The target is L-fucose mutarotase from Alphaproteobacteria.

Target sequence: MVRRQCFALDLVDDAALIAEYEARHAPNAVWPAVLAFLRAQGVEAMEIWRTGDRMVMIAEVADDYPRAVETPPEIDEWEALMWRFQRALPHAGPDEKWVPMQRIFTFGAGE

Starting nanobody, numbered sequentially along the chain, as is the target: QVQLQESGGGLVQAGGSLRLSCTVSGRTSSIYAMGWFRQAAGKGREFVAAMRWSSGRTYHTDSVKGRFTISKDSAKNTMYLQMNSLKPEDTAVYYCAHNPSFLQLSYRENFVNWGQGTQVTVSS

A model of the two together, with the target as the first chain:
């Protein structure tokens, strides 16, 4: 069974920056090195959802996630680029990116 | 894999300062983030601070913000925790830990390697 990790993060409240952020996450726009690194560490699926300037990221990860693999230099470049668009949550530290969320309710056959 | 060793713990009076060190060896190219946790007697391990290794980006838990500072010396592959204005409630075993996860710096679930710990005791 995969494990699920959920996080929250805000965007800079600027329509042009939000549009560019979304464009950079279009199916063929995410850098291949970033996708390869996520897979190598054991991320099996990922979605990012947005309403206004608030985002939720949901990741499904393997039982042995995270695998310690060499971090390609593109990861630092991608993170720096993303920080142009991203904004820390109001109660998070200024350099804290995605903040982990606690599941407070579940319903259905899954866990 | 990386190997981690803490040092610098000890006994200090309230209001005092200590600097913890965590020496990192082994496959350091696999380091994404490093962090400090602490465990008071009878309690679970509590997140204290973390650092994105390459960029130096940091995060500190609220209870230590402004008093503790995480830093590193890249030439020595050593992470530090400068602890100022120490309080008796800071008394704990302090652990350094390695988080290879790209997703988040402070998520305890994603820390996979831990040091043996160093005791910090703050007397009133």
């Amino acid at each position: 069974m995969v494990r699920r990790q959920c996080f929250a993060l805000d965007l800079v409240d600027d329509a042009a920056l939000i549009a560019e952020y979304e464009a950079r996450h279009a199916p063929n726009a995410v850098w291949p090195a970033v996708l390869a690194f996520l897979r190598a560490q054991g991320v099996e699926a990922m979605e990012i959802w947005r309403t206004g300037d608030r985002m939720v990221m949901i990741a499904e990860v393997a039982d042995d996630y995270p695998r310690a693999v060499e971090t390609p230099p593109e990861i630092d470049e991608w993170e720096a680029l993303m920080w142009r668009f991203q904004r820390a949550l109001p109660h998070a530290g200024p350099d804290e990116k995605w903040v982990p969320m606690q599941r407070i309710f579940t319903f259905g056959a899954g866990e | 894999q990386v190997q981690l060793q803490e040092s610098g713990g000890g006994l200090v009076q309230a209001g005092g300062s200590l600097r913890l060190s965590c020496t990192v060896s082994g496959r350091t190219s696999s380091i994404y983030a490093m962090g400090w946790f602490r465990q008071a007697a009878g309690k679970g391990r509590e997140f204290v601070a973390a650092m994105r290794w390459s960029s130096g980006r940091t995060y500190h838990t609220d209870s230590v913000k402004g008093r503790f500072t995480i830093s590193k010396d890249s030439a020595k592959n050593t992470m530090y925790l400068q602890m100022n204005s120490l309080k008796p409630e800071d008394t704990a075993v302090y652990y350094c830990a390695h988080n290879p996860s790209f997703l988040q710096l402070s998520y305890r679930e994603n820390f996979v390697n831990w040091g043996q710990g160093t005791q910090v005791t703050v007397s009133s």

All structures and binding changes described here are computed predictions, not measurements.

The first variant combines Y32H and N110P, and its predicted affinity turns out far lower than that of the starting nanobody, which remains the working design. The binder's Y32, in CDR1, rests against the target's T71 and hydrogen-bonds to E79, while N110, in CDR3, hydrogen-bonds to the target's Q5 and lies against P66. Histidine has a shorter reach than tyrosine, and proline has no side-chain amide and restricts the backbone. Either could be costly, but the variant cannot be placed reliably on the target, so its own contacts are unknown.

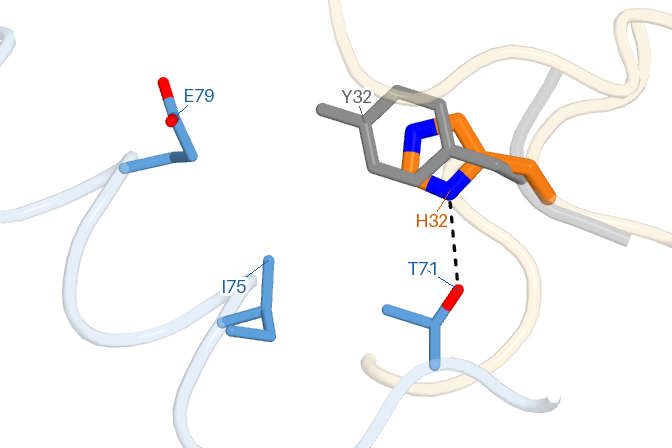
Y32H beside the target's T71, I75 and E79, with the old side chain in gray, the new one in orange and target residues in blue. In every panel, a dashed line is a polar contact in that particular model; some don't hold up in repeat predictions, and the text doesn't count them.

According to the prediction, P100S with S101N makes the binder much worse at holding the target. The binder's P100 lies along the target loop of P66, R67 and A68 and makes a backbone hydrogen bond to Q41. Its neighbor S101 hydrogen-bonds to the target's Y65 and sits against that residue and P66. No dependable pose emerges, but removing the proline ring may loosen CDR3, and asparagine may be too large for the serine's place.

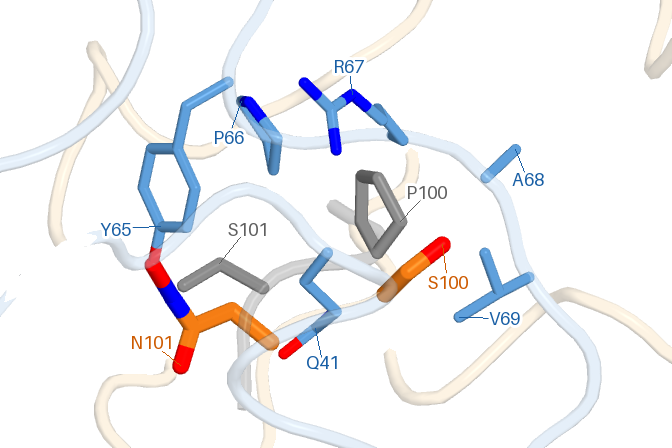
P100S and S101N near the target's Q41 and the stretch from Y65 to V69.

Compared with the working design, F102L, Y107L and N110D together produce far looser predicted binding. The binder's F102 nestles among the target's helical residues V34, F37, L38, I75 and E79, and Y107 covers the target's Q5, F7 and P100. Leucine keeps both positions hydrophobic but lacks a broad, flat ring, while aspartate gives position 110 a charge. Poorer packing is a plausible cause, though the new arrangement is unresolved.

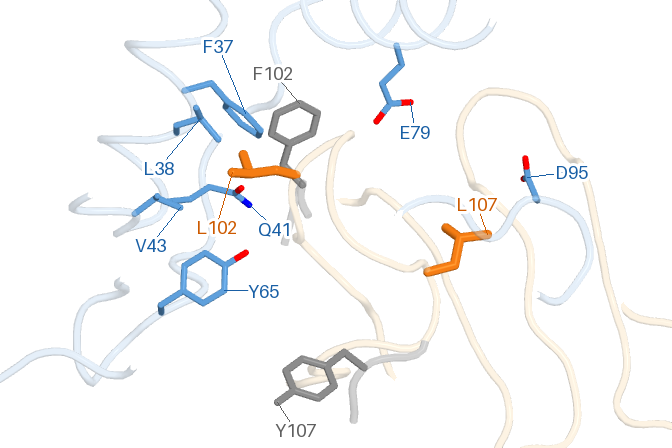
F102L and Y107L with target residues including F37, L38, Q41, Y65 and E79.

Predicted affinity following A33P and Q104S is lower. The binder's A33 has no steady contact with the target, so a proline there would probably act through the shape of the nanobody itself. Q104 lies against the target's F7, W98 and P100 and hydrogen-bonds to the W98 backbone. Serine is shorter but can still form hydrogen bonds. The pose is uncertain, and this pair alone does not show which change is responsible.

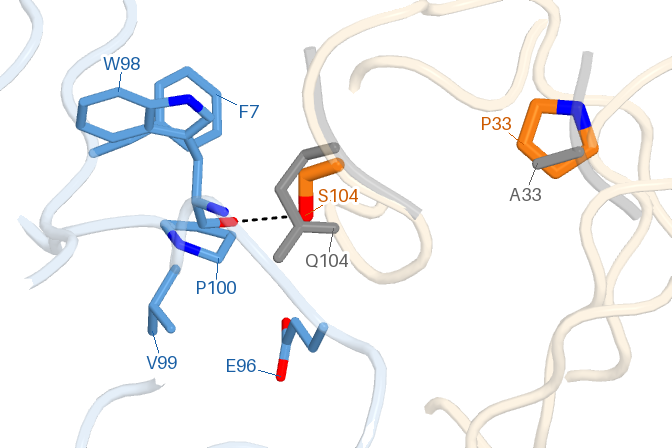
Q104S and A33P, with the target's F7, E96, W98, V99 and P100.

With Y59W, S101R and F102L, the binder is predicted to hold the target far less well. Y59, in CDR2, leans on the target's E96, and tryptophan enlarges that ring. Arginine puts a long, charged side chain where a small serine fits against the target's Y65 and P66, and position 102 again loses its ring. Crowding beside an underfilled hydrophobic patch could explain the loss, but there is no trustworthy pose to confirm it.

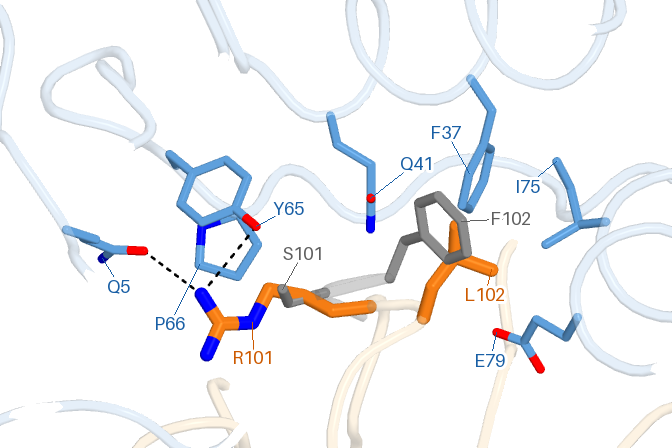
F102L and S101R among target residues including F37, Q41, Y65, P66 and I75.

The combination of R52Q, S54A and Y107K gives much weaker modelled binding than the working design. In CDR2, R52 forms salt bridges with the target's D76 and E79, and S54 hydrogen-bonds to D76. Glutamine removes the charge and alanine the hydroxyl that suit this acidic helix. Lysine meanwhile replaces the ring next to the target's F7 and P100 with a flexible, charged chain. Each is a possible liability, and the variant settles into no clear position.

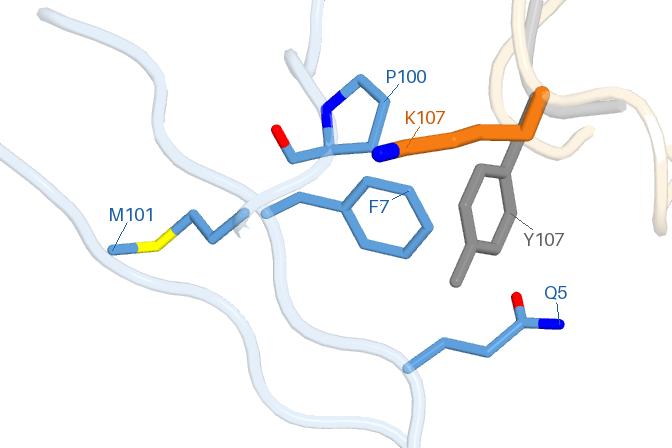
Y107K laid onto the earlier design's pose, beside the target's Q5, F7, P100 and M101.

Affinity after R52L and S101V is computed to be far lower. Leucine offers no charge to the target's D76 and E79, and valine is branched and has no hydroxyl to offer Y65. Both changes put hydrocarbon where the binder had a polar partner for the target, which may account for the result, although the complex cannot be modelled with confidence.

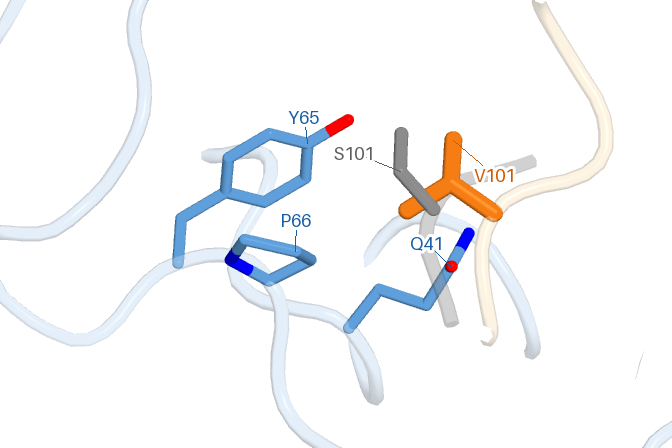
S101V next to the target's Q41, Y65 and P66.

The prediction has S101Q with Q104R leaving the binder much poorer at holding the target. Both CDR3 side chains grow, one against the target's Y65 and P66 and the other, now charged, against F7, W98 and P100. The resulting contacts are unknown. Asparagine, arginine, valine and glutamine at 101 have all accompanied large losses, which suggests limited room there, although none was tried alone.

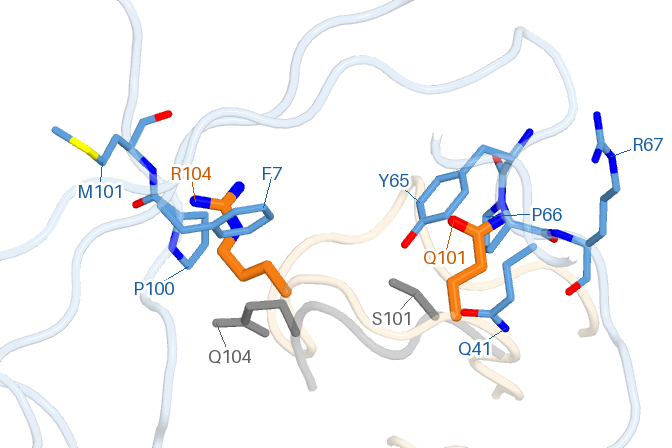
Q104R and S101Q laid onto the earlier design's pose, with target residues including F7, Y65, P66 and P100.

Set against the working design, L103S with N110D yields far looser predicted binding. The binder's L103 reaches the target's strand residues F7 and M57, along with Y65. A small polar serine would probably leave this hydrophobic pocket poorly filled. Aspartate at 110 can accept a hydrogen bond from the target's Q5 but, unlike asparagine, cannot donate one. No reliable pose is available to separate these effects.

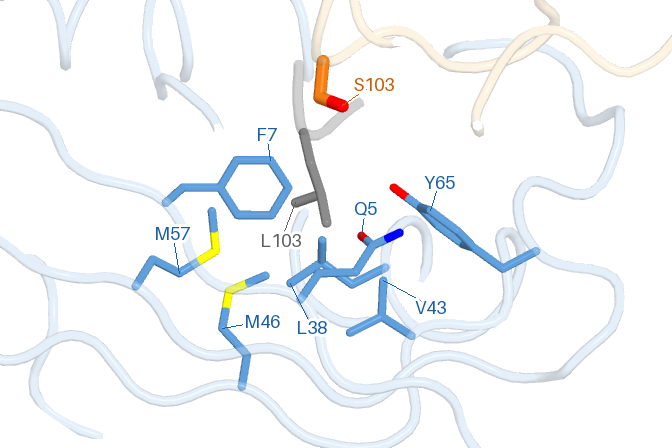
L103S amid target residues including F7, L38, V43, M46, M57 and Y65.

Predicted affinity following Y59A, L103R and Y107M turns out far lower. Alanine removes the ring that leans on the target's E96, and methionine substitutes a flexible chain for the ring over Q5, F7 and P100. Arginine brings a charge to the pocket by the target's F7 and M57, where shedding its water would be expensive. These remain chemical inferences, since the binder's placement is uncertain.

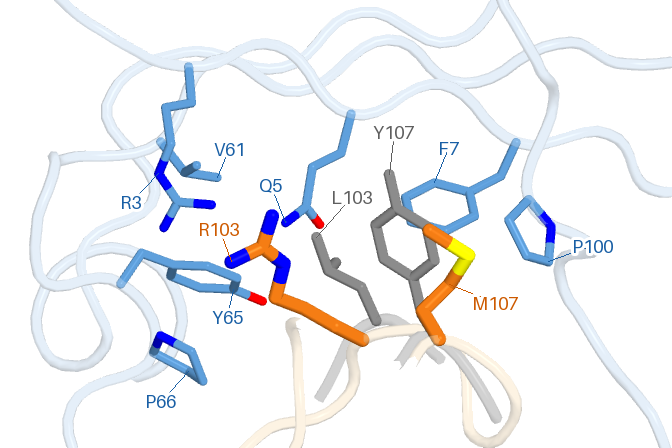
L103R and Y107M laid onto the earlier design's pose, near target residues including Q5, F7, Y65 and P100.

According to the prediction, I31N, Y107F and N110L make the binder far worse at holding the target. I31, in CDR1, only grazes the target's T71, so its contacts say little about the effect of asparagine. Phenylalanine keeps the ring at 107 and drops only the hydroxyl, whereas leucine at 110 cannot make the side-chain hydrogen bond to the target's Q5. That missing bond is one candidate explanation in a variant with no well-defined pose.

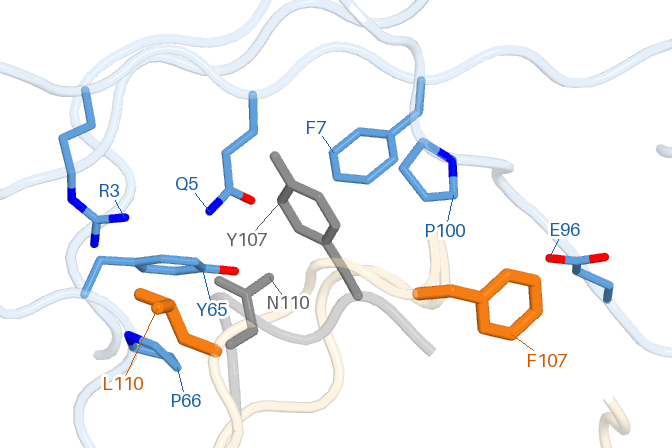
Y107F and N110L laid onto the earlier design's pose, with target residues including Q5, F7, P66 and P100.

Relative to the working design, R57S and N110D produce much looser computed binding. The binder's R57 lies against the target's D95 but also near the like charge of K97, so serine would remove both a contact and a possible repulsion. The new contacts cannot be established. N110D has now appeared in large losses with different companions, which hints that the neutral amide suits the spot by the target's Q5 and P66.

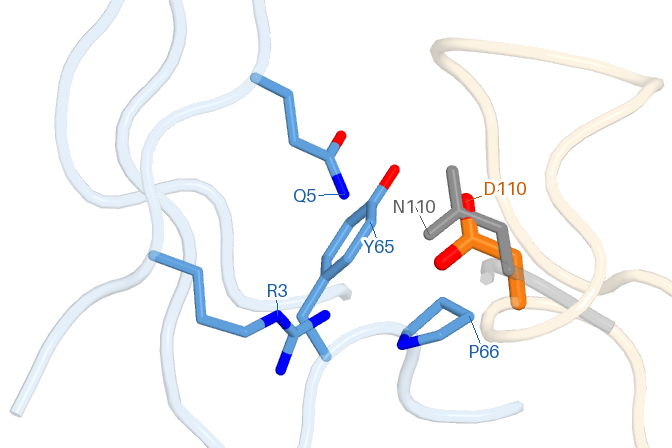
N110D beside the target's R3, Q5, Y65 and P66.

With L103I and E109I, predicted affinity comes out far lower. Isoleucine at 103 keeps the size of leucine but branches nearer the backbone, which may alter its fit against the target's F7, M57 and Y65. At 109 it removes the carboxylate that forms a salt bridge with the target's R3. Either shape or charge could be responsible, and the pose is too doubtful to decide.

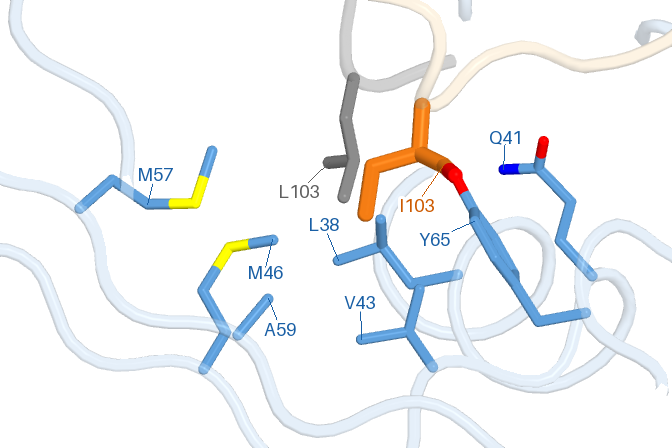
L103I among target residues including L38, V43, M46, M57 and Y65.

R52Y, Y59G and E109T are predicted to leave the binder with a much weaker hold on the target. Tyrosine and threonine can form hydrogen bonds, but they lack the charges that pair the binder's R52 with the target's D76 and E79, and its E109 with R3. Glycine leaves no side chain to meet the target's E96. Lost charge pairing on separate parts of the target is a reasonable guess, as no convincing pose is found.

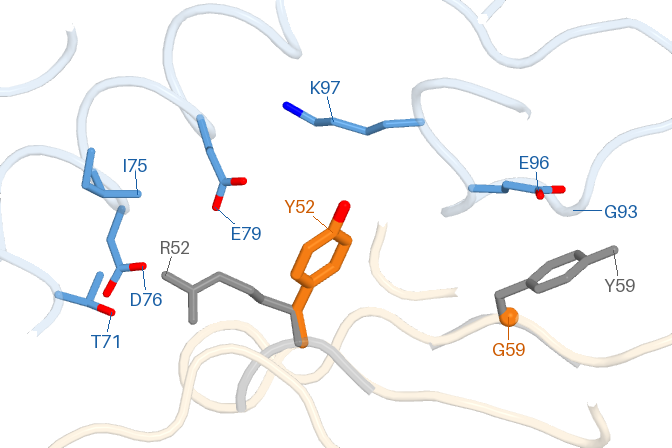
R52Y and Y59G laid onto the earlier design's pose, near target residues including D76, E79, E96 and K97.

Compared with the working design, P100L, Y107N and V112Q give far looser modelled binding. The binder's P100 and V112 both rest on the target's P66, a compact nonpolar contact that flexible leucine and polar glutamine may reproduce poorly. Asparagine at 107 offers much less surface to the target's F7 and P100 than a ring does. Where this variant sits is again unclear.

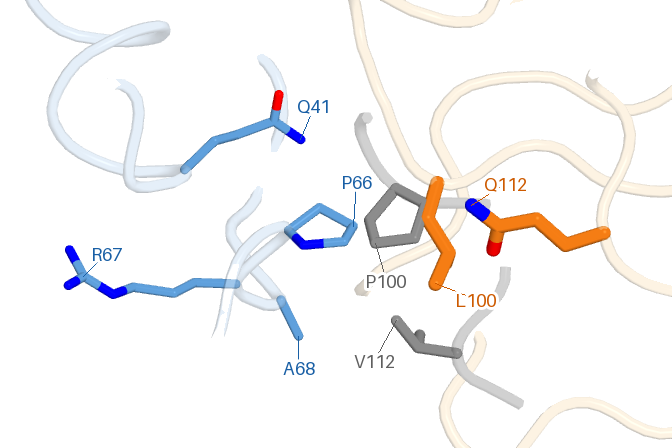
P100L and V112Q beside the target's Q41, P66, R67 and A68.

Predicted affinity following S55T, T58A and Y107F turns out higher, and this variant becomes the working design. The binder's F107 covers the target's Q5, F7 and P100 just as tyrosine did, so the hydroxyl appears dispensable. In CDR2, T55 brushes the target's D76, where serine made no steady contact, and A58 touches D95 as lightly as threonine did. Elsewhere, the binder's Y32 loses its hydrogen bond to E79. These contacts do not explain the gain, and no single change can be credited. The earlier loss involving Y107F does now seem more likely to have come from I31N or N110L.

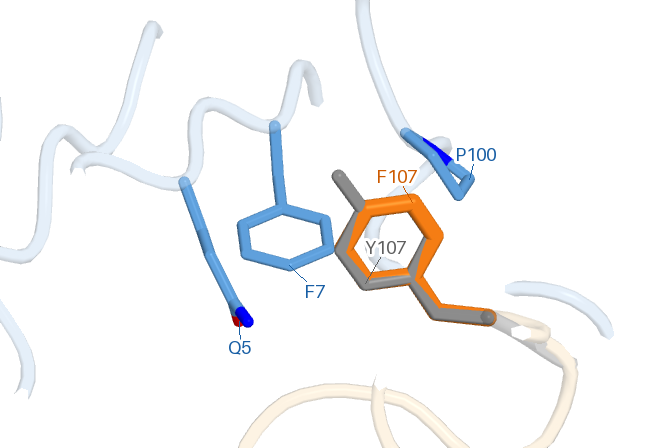
Y107F against the target's Q5, F7 and P100.

According to the prediction, adding L103F and Q104S makes the binder better at holding the target, and both are carried forward. The binder's F103 keeps leucine's contacts with the target's F7, M57 and Y65 and also reaches L38, V43, M46 and A59, suggesting that the pocket had room to spare. S104 gives up packing against the target's W98 and P100, but retains the F7 contact and the hydrogen bond to the W98 backbone, and adds a hydrogen bond to E96. The binder's Y32 regains its bond to E79 and packs against that residue, while R57 gains a bond to the D95 backbone. Fuller packing is an attractive explanation, though neither change is isolated. Since serine is acceptable at 104 here, its earlier loss may reflect A33P or the different surrounding residues.

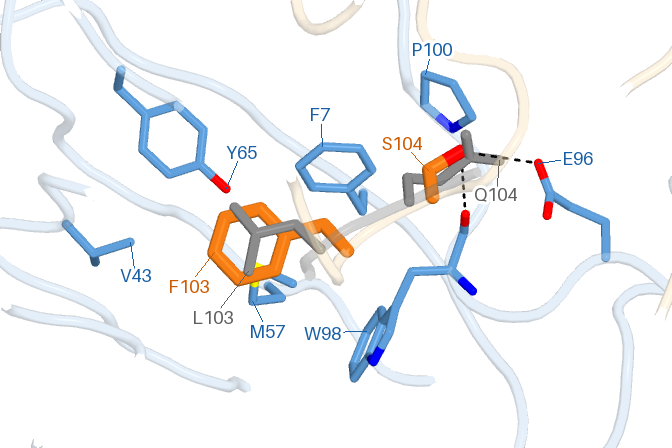
L103F and Q104S with the target's F7, V43, M57, Y65, E96, W98 and P100.

Against this new working design, R52A, R57Q and E109S produce far looser predicted binding, and they are not kept. The binder loses the charges behind R52's salt bridges to the target's D76 and E79 and E109's to R3. E109 also hydrogen-bonds to the target's Q5, while R57 bonds to the D95 backbone and lies against K97, and shorter side chains may not reach these partners. No firm pose results, but the loss agrees with the other variants that neutralize 52 or 109.

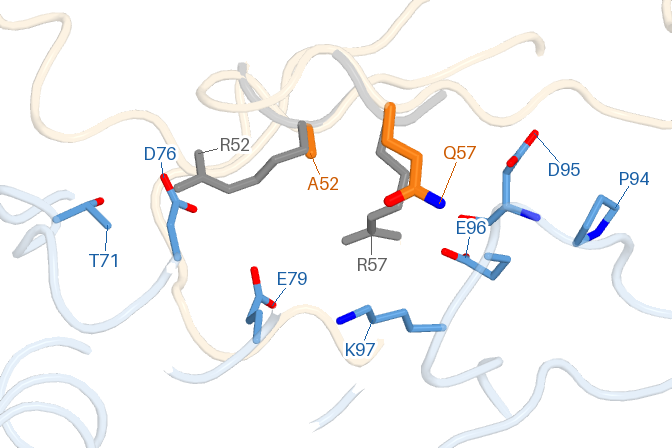
R57Q and R52A laid onto the earlier design's pose, near target residues including D76, E79, D95 and K97.

Affinity following P100N, S104M and L105Y is predicted to be far lower, so the working design stands. Asparagine removes the proline ring beside the target's P66 to A68, and methionine lacks the hydroxyl that serine offers near E96 and W98. The binder's L105 bonds to E96 through its backbone, so tyrosine would presumably matter through bulk or loop shape. The variant's position is undetermined, and a disturbed CDR3 is only a possibility.

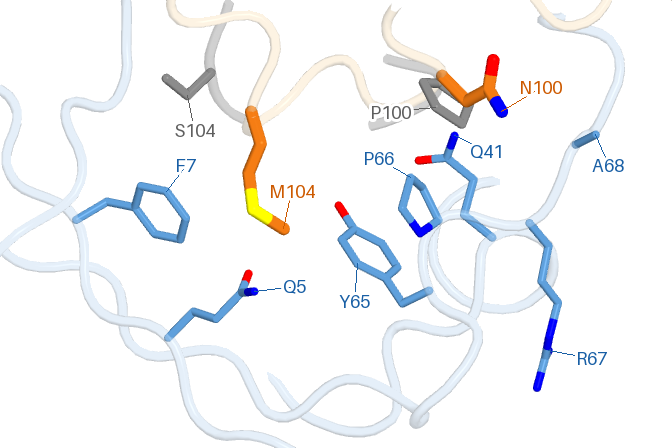
P100N and S104M with target residues including Q5, F7, Q41, Y65 and P66.

The best design overall carries S55T, T58A, L103F, Q104S and Y107F. It is predicted to bind far better than the starting nanobody, with moderate confidence in the modelled interface.

Final sequence: QVQLQESGGGLVQAGGSLRLSCTVSGRTSSIYAMGWFRQAAGKGREFVAAMRWSTGRAYHTDSVKGRFTISKDSAKNTMYLQMNSLKPEDTAVYYCAHNPSFFSLSFRENFVNWGQGTQVTVSS

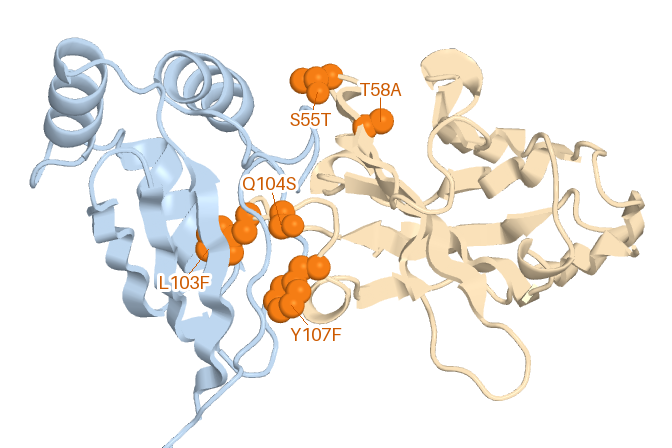
The whole final complex, with the target in pale blue, the binder in pale orange and the side chains that differ from the start as orange spheres.

For this target, the predictions favor a CDR3 built around aromatic rings: F102 against the target's helical V34, F37, L38 and I75, F103 in the pocket lined by F7, V43, M46, M57, A59 and Y65, and F107 over Q5, F7 and P100. Around these, they favor proline at binder position 100 and valine at 112 against the target's P66, a small hydroxyl at 101 for Y65, a serine at 104 near E96 and W98, and a neutral amide at 110 for Q5.

The favored charges complement the target's, with the binder's R52 facing D76 and E79 and its E109 facing R3. The binder's Y32 and S54 add hydrogen bonds to the acidic helix, and R57 and Y59 meet the target loop from D95 to K97. The predictions disfavor neutralizing 52 or 109, enlarging 101, replacing the proline at 100 or the amide at 110, removing the rings at 102 and 107, and putting polar or charged side chains at 103. Because every variant combined changes, these preferences are inferred from patterns and are not established for any single position.